# Ranking minibinder variants against a Clostridium botulinum DNA glycosylase

Target, a putative 3-methyladenine DNA glycosylase from Clostridium botulinum: MRLTRDFYAKDARVLAKELLGKVLVREVDGIKLKGKIVETEAYIGAIDKASHAYGGRRTKRTEPLYGKPGIAYVYFIYGKYFCFNIISKTEGEAEGVLIRALEPLENINLISKLRFNKEFEELNNYQRKNITSGPSKLCMAFNINRDNNWEDLCESSSLYVEDVFYNDFEIIETVRVGIDYAEEARDFLWRYYIKDNAFVSVK

Starting minibinder, 75 residues: MEDNFDGLNYEELKELLLKYVAEGLKVAYSQEQDDWVKRQIKFLTKLRVKFKKAKTKDELLKIFHGFDDNHPDGM

Predicted starting complex, target first:
């Protein structure tokens, strides 16, 4: 069952936890790729030194952060990668959830071709574990890029989240990754992941 | 843009990785210069130095995977 606006219209820390176990659906050339969301991070706009919108910063790149809950914010980073974020709470308030890792569920050969240009059976063990175990990795594997920026997950036919009632798991709450510059925000326990899941990027 | 480097020798991989850095810098310089963009430029400039100094394909891959595994900045 597709998640609706009301599901996204909440505090990013609550949303980040509730997204665990949900299924990301991406349609590419008429084929639906599916992955379970297993790792997320919350970013709390103006008060969060790790956020692109800290201190009320607002640029052309960060404009989606201020959009409606359920909007995708997809940005280009490090010359090669994209990161996929889901906007939360209320239009005009810049907070949301970074999707950090997926467990692949459906159409894994196309996921493999997009990630590594190989059939899944051709992958070594490292590649299989790392196919979607990271924010940039999952975007590559699911063909999520700048064309998906601003996409409305409540309405899109090609990118959305479904509840399939995967709820039998324990959540780990810990520090976020890659935010050494963020002073006290480095210590906030705003990264969430499914305990013992093999596709979590950092344990 | 897939992560398959198996068919590349040292020189081909170095050229590709430096091309990624150049594209990243081009995009970053075209954006409004907030703290996030400035951190991108600083990081990519350091990464360029590391790739230029690397002497083997294995060294290039170690640098790349170290970067890739440390995850992007937050949103």
């Amino acid at each position: 069952m597709r998640l609706t606006r009301d599901f996204y219209a909440k505090d990013a820390r609550v949303l980040a936890k509730e997204l665990l176990g949900k299924v990301l659906v991406r349609e590419v050339d008429g084929i639906k790729l599916k992955g379970k969301i297993v790792e997320t991070e919350a970013y709390i706009g103006a008060i969060d030194k790790a956020s692109h919108a800290y201190g009320g910063r607002r640029t052309k790149r960060t404009e989606p952060l201020y959009g409606k809950p359920g909007i995708a914010y997809v940005y280009f980073i490090y010359g090669k990668y994209f990161c996929f974020n889901i906007i939360s709470k209320t239009e005009g308030e810049a907070e949301g959830v970074l999707i950090r890792a997926l467990e692949p569920l459906e159409n894994i050969n196309l996921i493999s071709k997009l990630r590594f240009n190989k059939e899944f059976e051709e992958l070594n063990n490292y590649q299989r574990k790392n196919i979607t175990s990271g924010p940039s990795k999952l975007c590559m594997a699911f063909n999520i890029n700048r064309d998906n920026n601003w996409e409305d997950l409540c309405e899109s036919s090609s990118l959305y989240v479904e509840d399939v009632f995967y709820n039998d798991f324990e959540i780990i709450e810990t520090v976020r990754v890659g935010i050494d510059y963020a002073e006290e925000a480095r210590d906030f326990l705003w990264r969430y992941y499914i305990k013992d899941n093999a596709f979590v990027s950092v344990k | 843009m897939e992560d398959n480097f198996d068919g590349l020798n040292y020189e081909e991989l170095k050229e590709l990785l430096l091309k990624y850095v150049a594209e990243g810098l081009k995009v970053a310089y075209s954006q409004e210069q907030d703290d996030w963009v400035k951190r991108q430029i600083k990081f990519l400039t350091k990464l360029r130095v590391k790739f230029k100094k690397a002497k083997t394909k294995d060294e290039l891959l170690k640098i790349f995977h170290g970067f890739d595994d440390n995850h992007p900045d937050g949103m």

In the starting model, the binder's three helices gathered around the target stretch from Y75 to Y81, which is rich in aromatic side chains. The binder's N-terminal loop lay against target K80, R115 to K118 and M140, while its C-terminal tail reached a pocket lined by target Y43, L65, Y73 and N85. All structures and binding effects described here were predicted by computation, not measured.

Each design was made from, and compared with, the best one so far, called the incumbent. Substitutions are always in the binder, and target residues are labelled as such.

## The N-terminus and the helical face

The first design carried M1L, and predicted binding was essentially unchanged. Binder M1 had rested against target K80 and hydrogen-bonded to it through its own backbone, whereas leucine only grazed target K80, L114 and M140. Loosening the very end of the chain apparently cost little, and the starting design remained the incumbent.

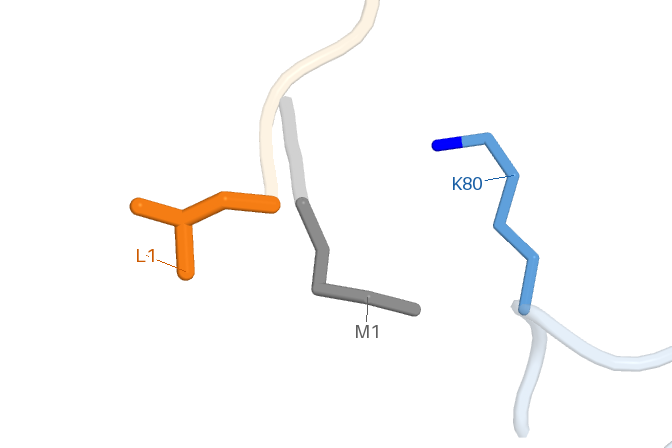
M1L beside target K80, with the old side chain in gray, the new one in orange and the target in blue. The close-ups each come from a single predicted structure, whose polar contacts are dashed; only those that persist from model to model count as bonds in the text.

W36F and D68Q came together, and the design ranked better. On helix 2, phenylalanine kept the tryptophan's packing against target H52, R61, Y75 and I77 but, lacking a ring NH, gave up the hydrogen bond to target H52. On helix 3, binder D68 had formed a salt bridge with target K137 and a hydrogen bond with target Y81. Glutamine instead lay against target K137 and hydrogen-bonded to target R115.

The smaller ring may have fitted more comfortably, or the longer, neutral amide may have suited its surroundings, but neither was tested alone. Both substitutions were carried forward.

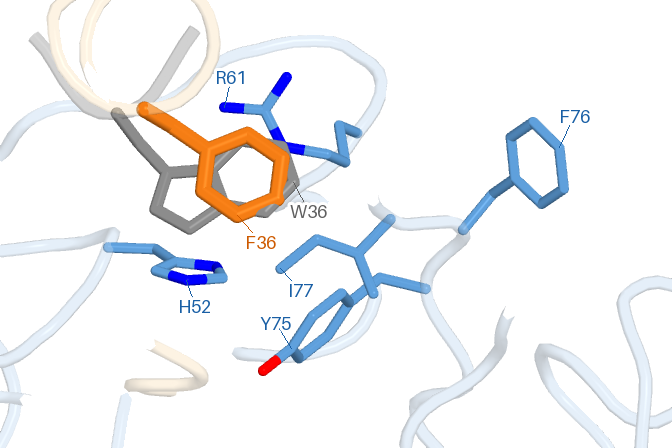
W36F among target H52, R61, Y75, F76 and I77.

## The tail pocket and the N-terminal loop

Combining E2N, P72G and M75Y left the ranking about where it was. At the binder's C-terminus, tyrosine occupied much the same pocket as methionine, exchanging contact with target V97 for E95 and adding hydrogen bonds to the backbone of target E95 and G96. Binder G72 preserved the proline's backbone hydrogen bond to target Y78, and binder N2 touched target F116 as well as N117. The extra polar contacts brought no net gain in this combination, so the incumbent stayed.

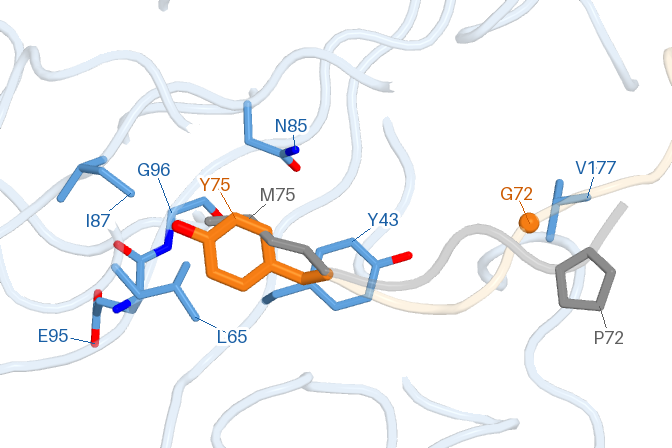
M75Y and P72G, shown with target Y43, L65, N85, I87, E95, G96 and V177.

With E2W and M75I, predicted binding hardly moved. The branched isoleucine lost the methionine's contacts with target L65 and V97 but picked up target Y75 and L98, keeping the main-chain hydrogen bond to target H52. Tryptophan at binder position 2 spread over target F116 and N117, where glutamate had touched only the latter. The tail pocket seemed to accept differently shaped hydrophobic groups. Neither substitution was kept.

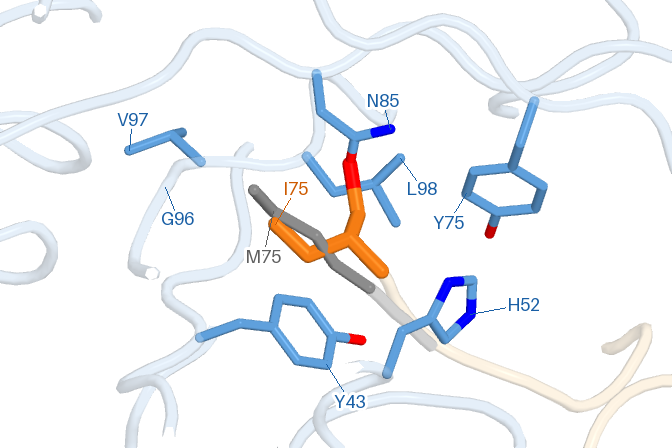
M75I with target Y43, H52, Y75, N85, G96, V97 and L98.

A design bearing D3W, N4E and Q68Y ranked about level with the incumbent. Binder D3 had held target R115 through a salt bridge and a main-chain hydrogen bond, while tryptophan simply leaned on target F116 and N117. Binder E4 lost the asparagine's hold on target F116 and found no lasting partner. On helix 3, binder Y68 traded the hydrogen bond to target R115 for packing against target Y81.

Meanwhile, binder E2 took over the salt bridge to target R115, which may have offset the losses. The set was not adopted.

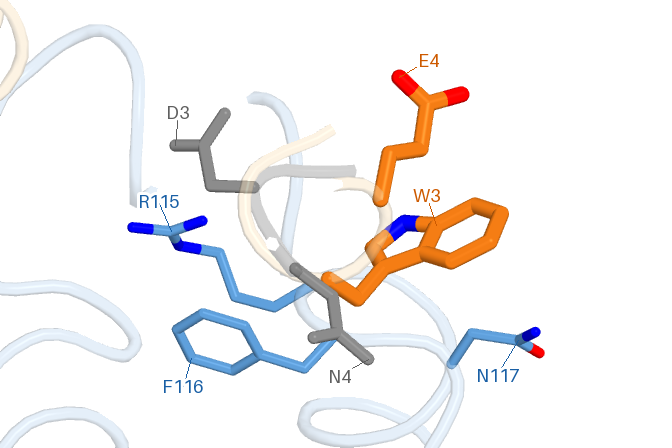
D3W and N4E near target R115, F116 and N117, with the old binder overlaid on the new pose.

## Helix 2 and target Y78

Q40F, tested alone, made no appreciable difference to predicted binding. The glutamine on helix 2 had nestled against target I77 and Y78 and hydrogen-bonded to the latter's backbone. A phenyl ring cannot make that bond, and it retained only the contact with target I77. Binder Y20 shifted from target K80 onto Y78, possibly compensating. The incumbent kept its glutamine.

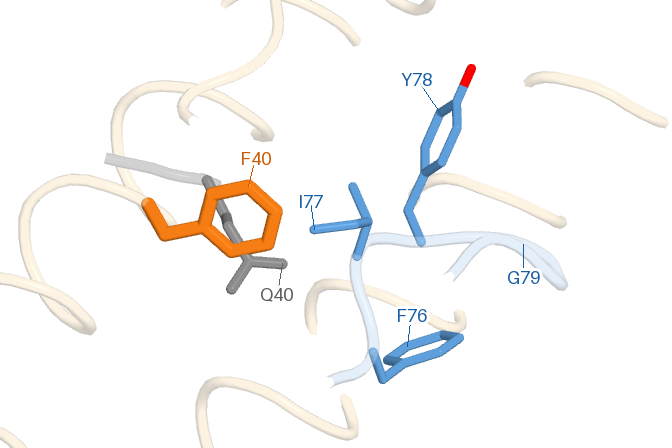
Q40F alongside target F76, I77, Y78 and G79.

Next came D3S, F43M and L44I, which together ranked much like the incumbent. Methionine and isoleucine on helix 2 both met target Y78, as their predecessors had, suggesting that this ring accepts several kinds of nonpolar neighbor. Serine gave up the aspartate's salt bridge to target R115, stayed against target F116 and made a backbone hydrogen bond to target K118. Binder E2 again paired with the freed arginine. None of these substitutions was retained.

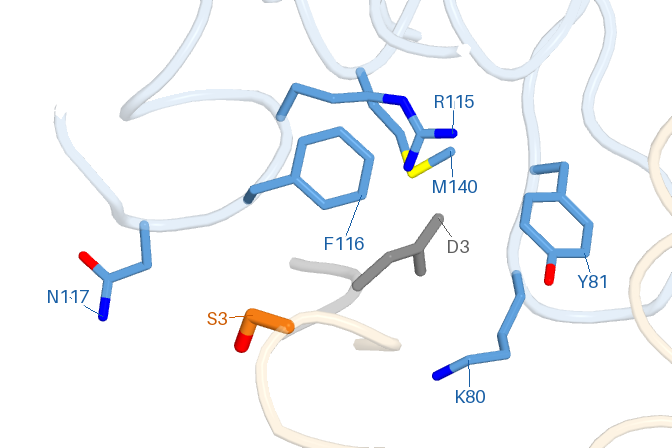
D3S with target K80, Y81, R115, F116, N117 and M140.

## The C-terminal loop and helix 1

After G74W, predicted binding was roughly unchanged. Glycine had offered only backbone hydrogen bonds to target H52 and Y75. Tryptophan preserved those, settled against target Y43, G178, I179 and Y181, and hydrogen-bonded to target Y43, Y181 and the backbone of A50. A few contacts faded elsewhere, including that of binder F64 with target Y81, but the contacts did not readily explain why so much new packing earned nothing. Glycine stayed.

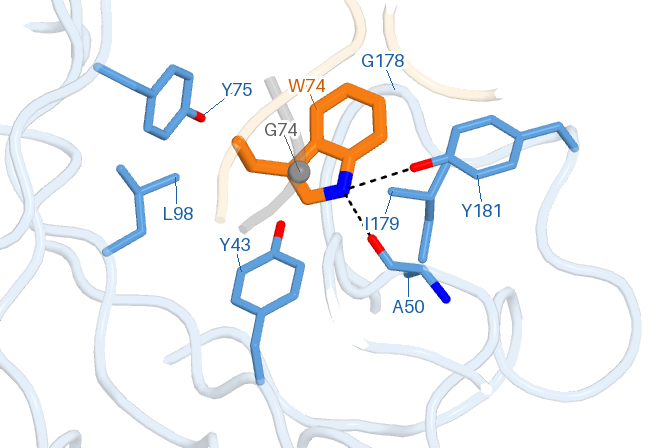
G74W among target Y43, A50, Y75, L98, G178, I179 and Y181.

H71I, in the same loop, improved predicted binding. Histidine had touched target Y78 and hydrogen-bonded to target S136. Isoleucine gave up that bond and packed against target Y78, Y81 and S136, while neighboring binder P72 gained contact with target L98 and P135. A compact, nonpolar side chain probably suited the space beside the tyrosines better than a polar ring, and it may have helped seat the adjoining loop. This design became the incumbent.

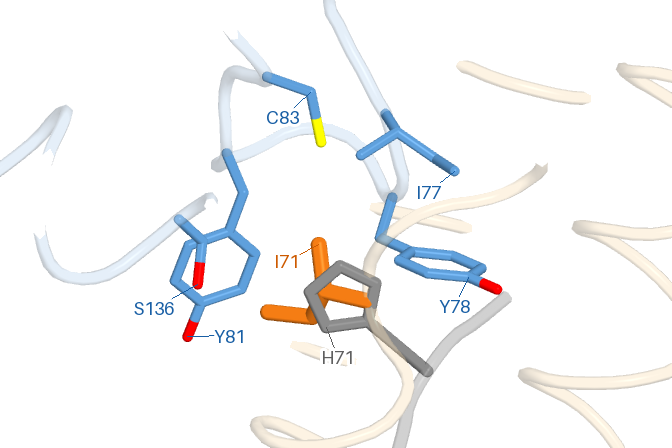
H71I with target I77, Y78, Y81, C83 and S136.

The position was then varied by I71R, and the design ranked worse. Arginine still reached target Y78 and Y81, and it restored a hydrogen bond to target S136, but binder P72 lost touch with target L98. Both histidine and arginine made the serine hydrogen bond, and both ranked below isoleucine. A reasonable inference is that the bond did not repay the cost of taking a polar or charged group away from water. Isoleucine was retained.

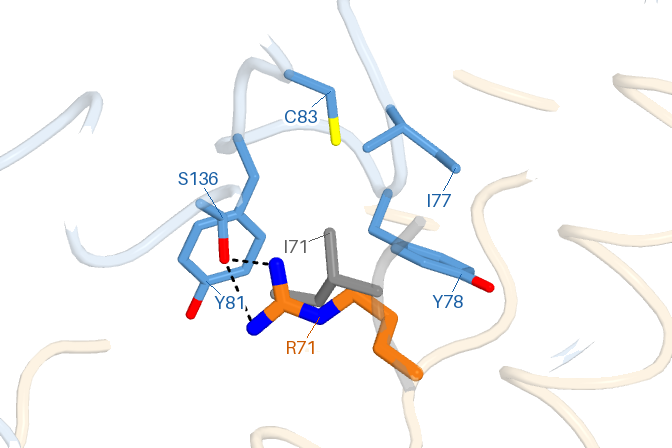
I71R with target I77, Y78, Y81, C83 and S136.

Pairing Y20F with M75F produced no clear shift in rank. On helix 1, phenylalanine kept the tyrosine's contact with target K80 and added target Y81. In the tail pocket, binder F75 exchanged target V97 for E95, much as tyrosine had, and maintained the main-chain bonds to target A50 and H52. This again suggested a pocket tolerant of both aromatic and aliphatic occupants. The incumbent was left as it was.

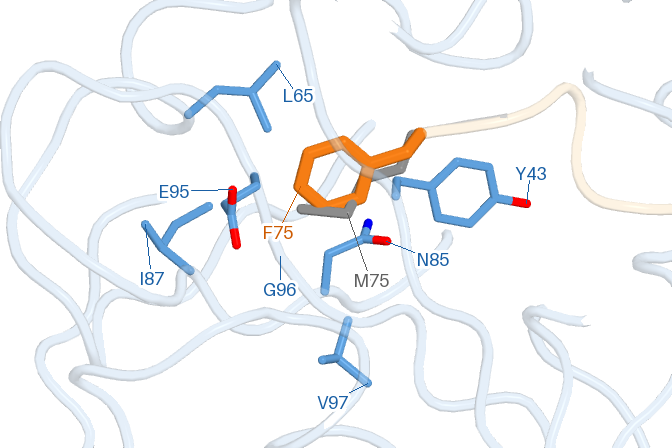
M75F among target Y43, L65, N85, I87, E95, G96 and V97.

Y20F appeared again with E23N and D73Q, and predicted binding was improved. Binder F20 once more touched target K80 and Y81. Further along helix 1, binder N23 hydrogen-bonded to the backbone of target G79, where glutamate had lacked a stable partner. In the tail, the side chain of binder D73 had bonded to target Y181. The longer glutamine lay against target I77 and bonded to target Y78, while its backbone engaged target Y181.

Since Y20F had brought no gain alongside M75F, replacing the acids with amides is a tempting explanation, although no single substitution was isolated. All three passed into the new incumbent.

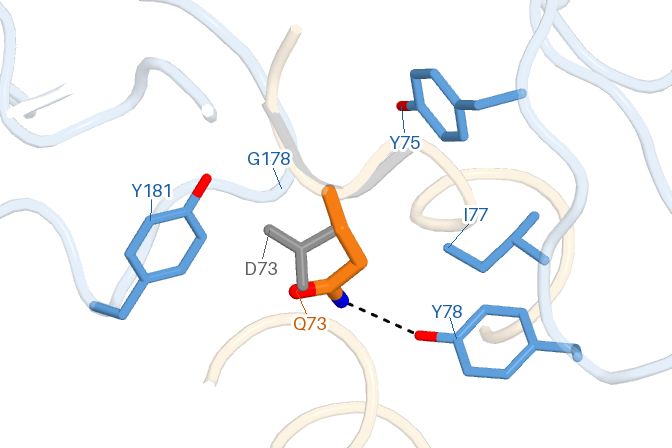
D73Q beside target Y75, I77, Y78, G178 and Y181.

## The loops around the rim

The design with D6E and R39V ranked about the same. Glutamate preserved the aspartate's salt bridge to target K118 and, being one carbon longer, also reached target N124 with a hydrogen bond. On helix 2, valine touched target Y181 as arginine had, so that contact did not seem to require a positive charge. Elsewhere, binder D3 lost its links to target Y81, R115 and M140. Neither substitution went forward.

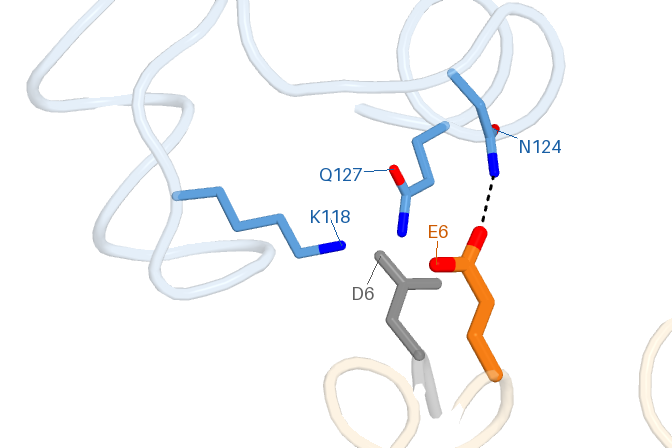
D6E near target K118, N124 and Q127.

Together, E2N, D3L and Q73A slightly reduced predicted binding. Alanine could not reproduce the glutamine's contacts with target I77 and Y78, and of its backbone hydrogen bonds only that to target Y181 survived. Binder L3 rested on target K80, giving up the aspartate's salt bridge to target R115. Binder position 2 moved from target F116 and N117 to R115 and M140, but a neutral asparagine could offer the arginine only a hydrogen bond. Either end of the chain could have caused the small decline, and the incumbent held.

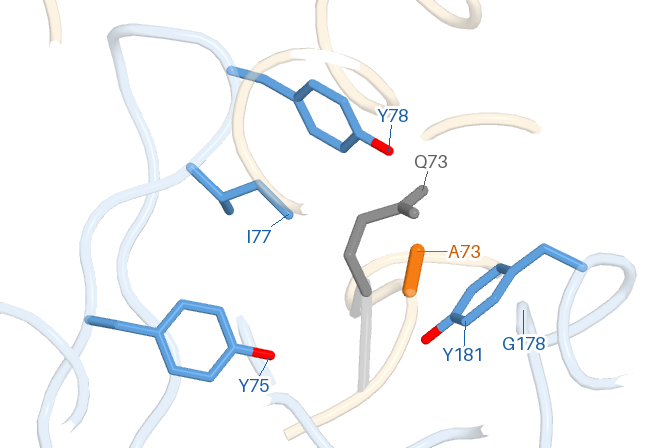
Q73A beside target Y75, I77, Y78, G178 and Y181.

Q31M, in the loop between helices 1 and 2, left predicted binding practically unchanged. Glutamine had only brushed target F76, and methionine made no persistent contact. The position probably lay too far toward the edge for added hydrophobicity to matter, and the substitution was dropped.

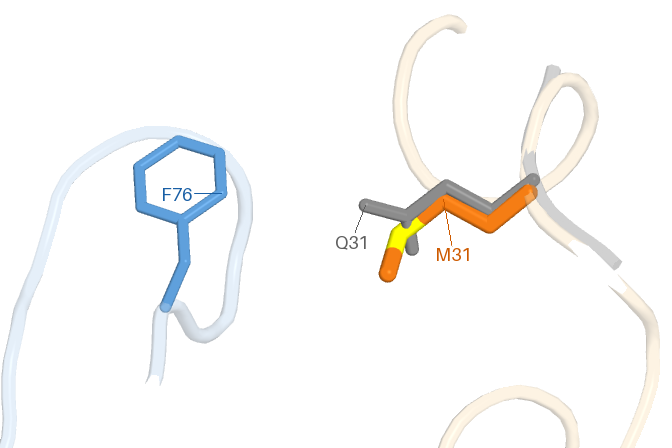
Q31M near target F76.

D3L on its own ranked better. Aspartate had engaged target Y81, R115 and M140, whereas leucine lay against target K80, whose long aliphatic stem can suit a nonpolar neighbor. Binder E2 stepped into the vacated role, hydrogen-bonding to target Y81 and pairing with target R115 through both charge and backbone.

The loop thus seemed to gain leucine packing while keeping an acid on the arginine. That handover alone was probably insufficient, since it also occurred in the level-ranked designs containing D3W and D3S. The result also suggested that the earlier dip with D3L owed something to E2N, Q73A or both. D3L was kept.

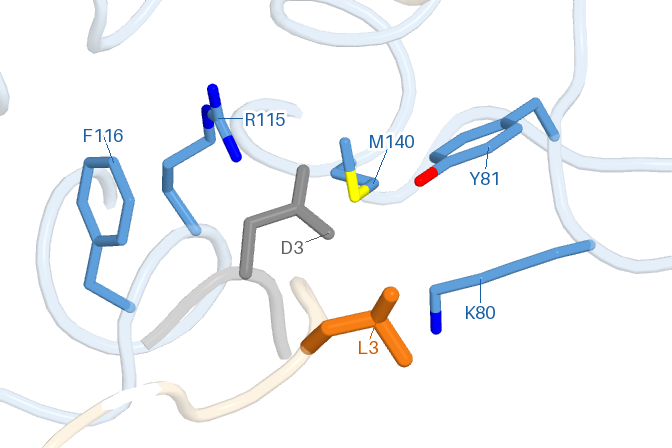
D3L with target K80, Y81, R115, F116 and M140.

## The whole interface

That last design was the best overall and ranked far better than the start. It carried D3L, Y20F, E23N, W36F, D68Q, H71I and D73Q, and its interface was modelled with confidence.

Its sequence: MELNFDGLNYEELKELLLKFVANGLKVAYSQEQDDFVKRQIKFLTKLRVKFKKAKTKDELLKIFHGFQDNIPQGM

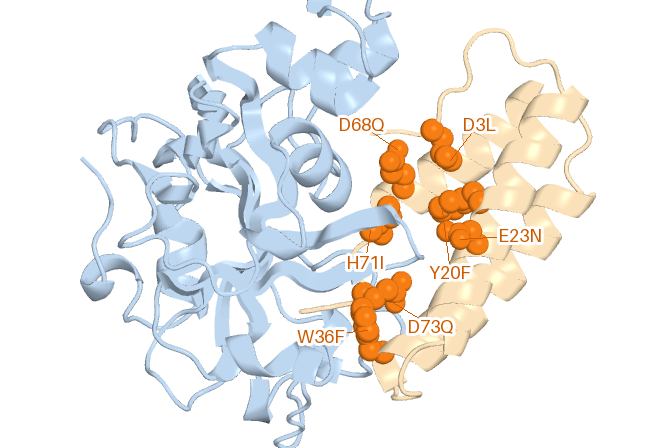
The final complex, with the target in pale blue, the binder in pale orange and side chains that differ from the start as orange spheres.

The predictions favored a nonpolar surface around target Y78 and Y81, supplied by binder F20, F43, L44, F67 and I71. The clearest preference was at binder position 71, where isoleucine outranked histidine and arginine. Nearby, binder F36 placed an aromatic ring against target H52, R61, Y75 and I77. That ring and the neutral amides at binder positions 23, 68 and 73 were favored only as parts of combinations.

At the N-terminus, the predictions favored leucine at binder position 3 against target K80, with an acid at position 2 facing target R115. Binder D6, D34 and D69 also paired with target K118, R61 and K137, respectively, although the need for those charges went untested. The tail was held by backbone hydrogen bonds to target H52, Y75 and Y181, with a sizeable, largely hydrophobic residue at binder position 75 whose exact shape seemed to matter little.

On these predictions, the things to avoid were a polar or charged side chain at binder position 71 and, more tentatively, removing the acid at position 2 while trimming position 73 to alanine. Adding aromatic bulk at binder position 40 or 74 offered no predicted advantage.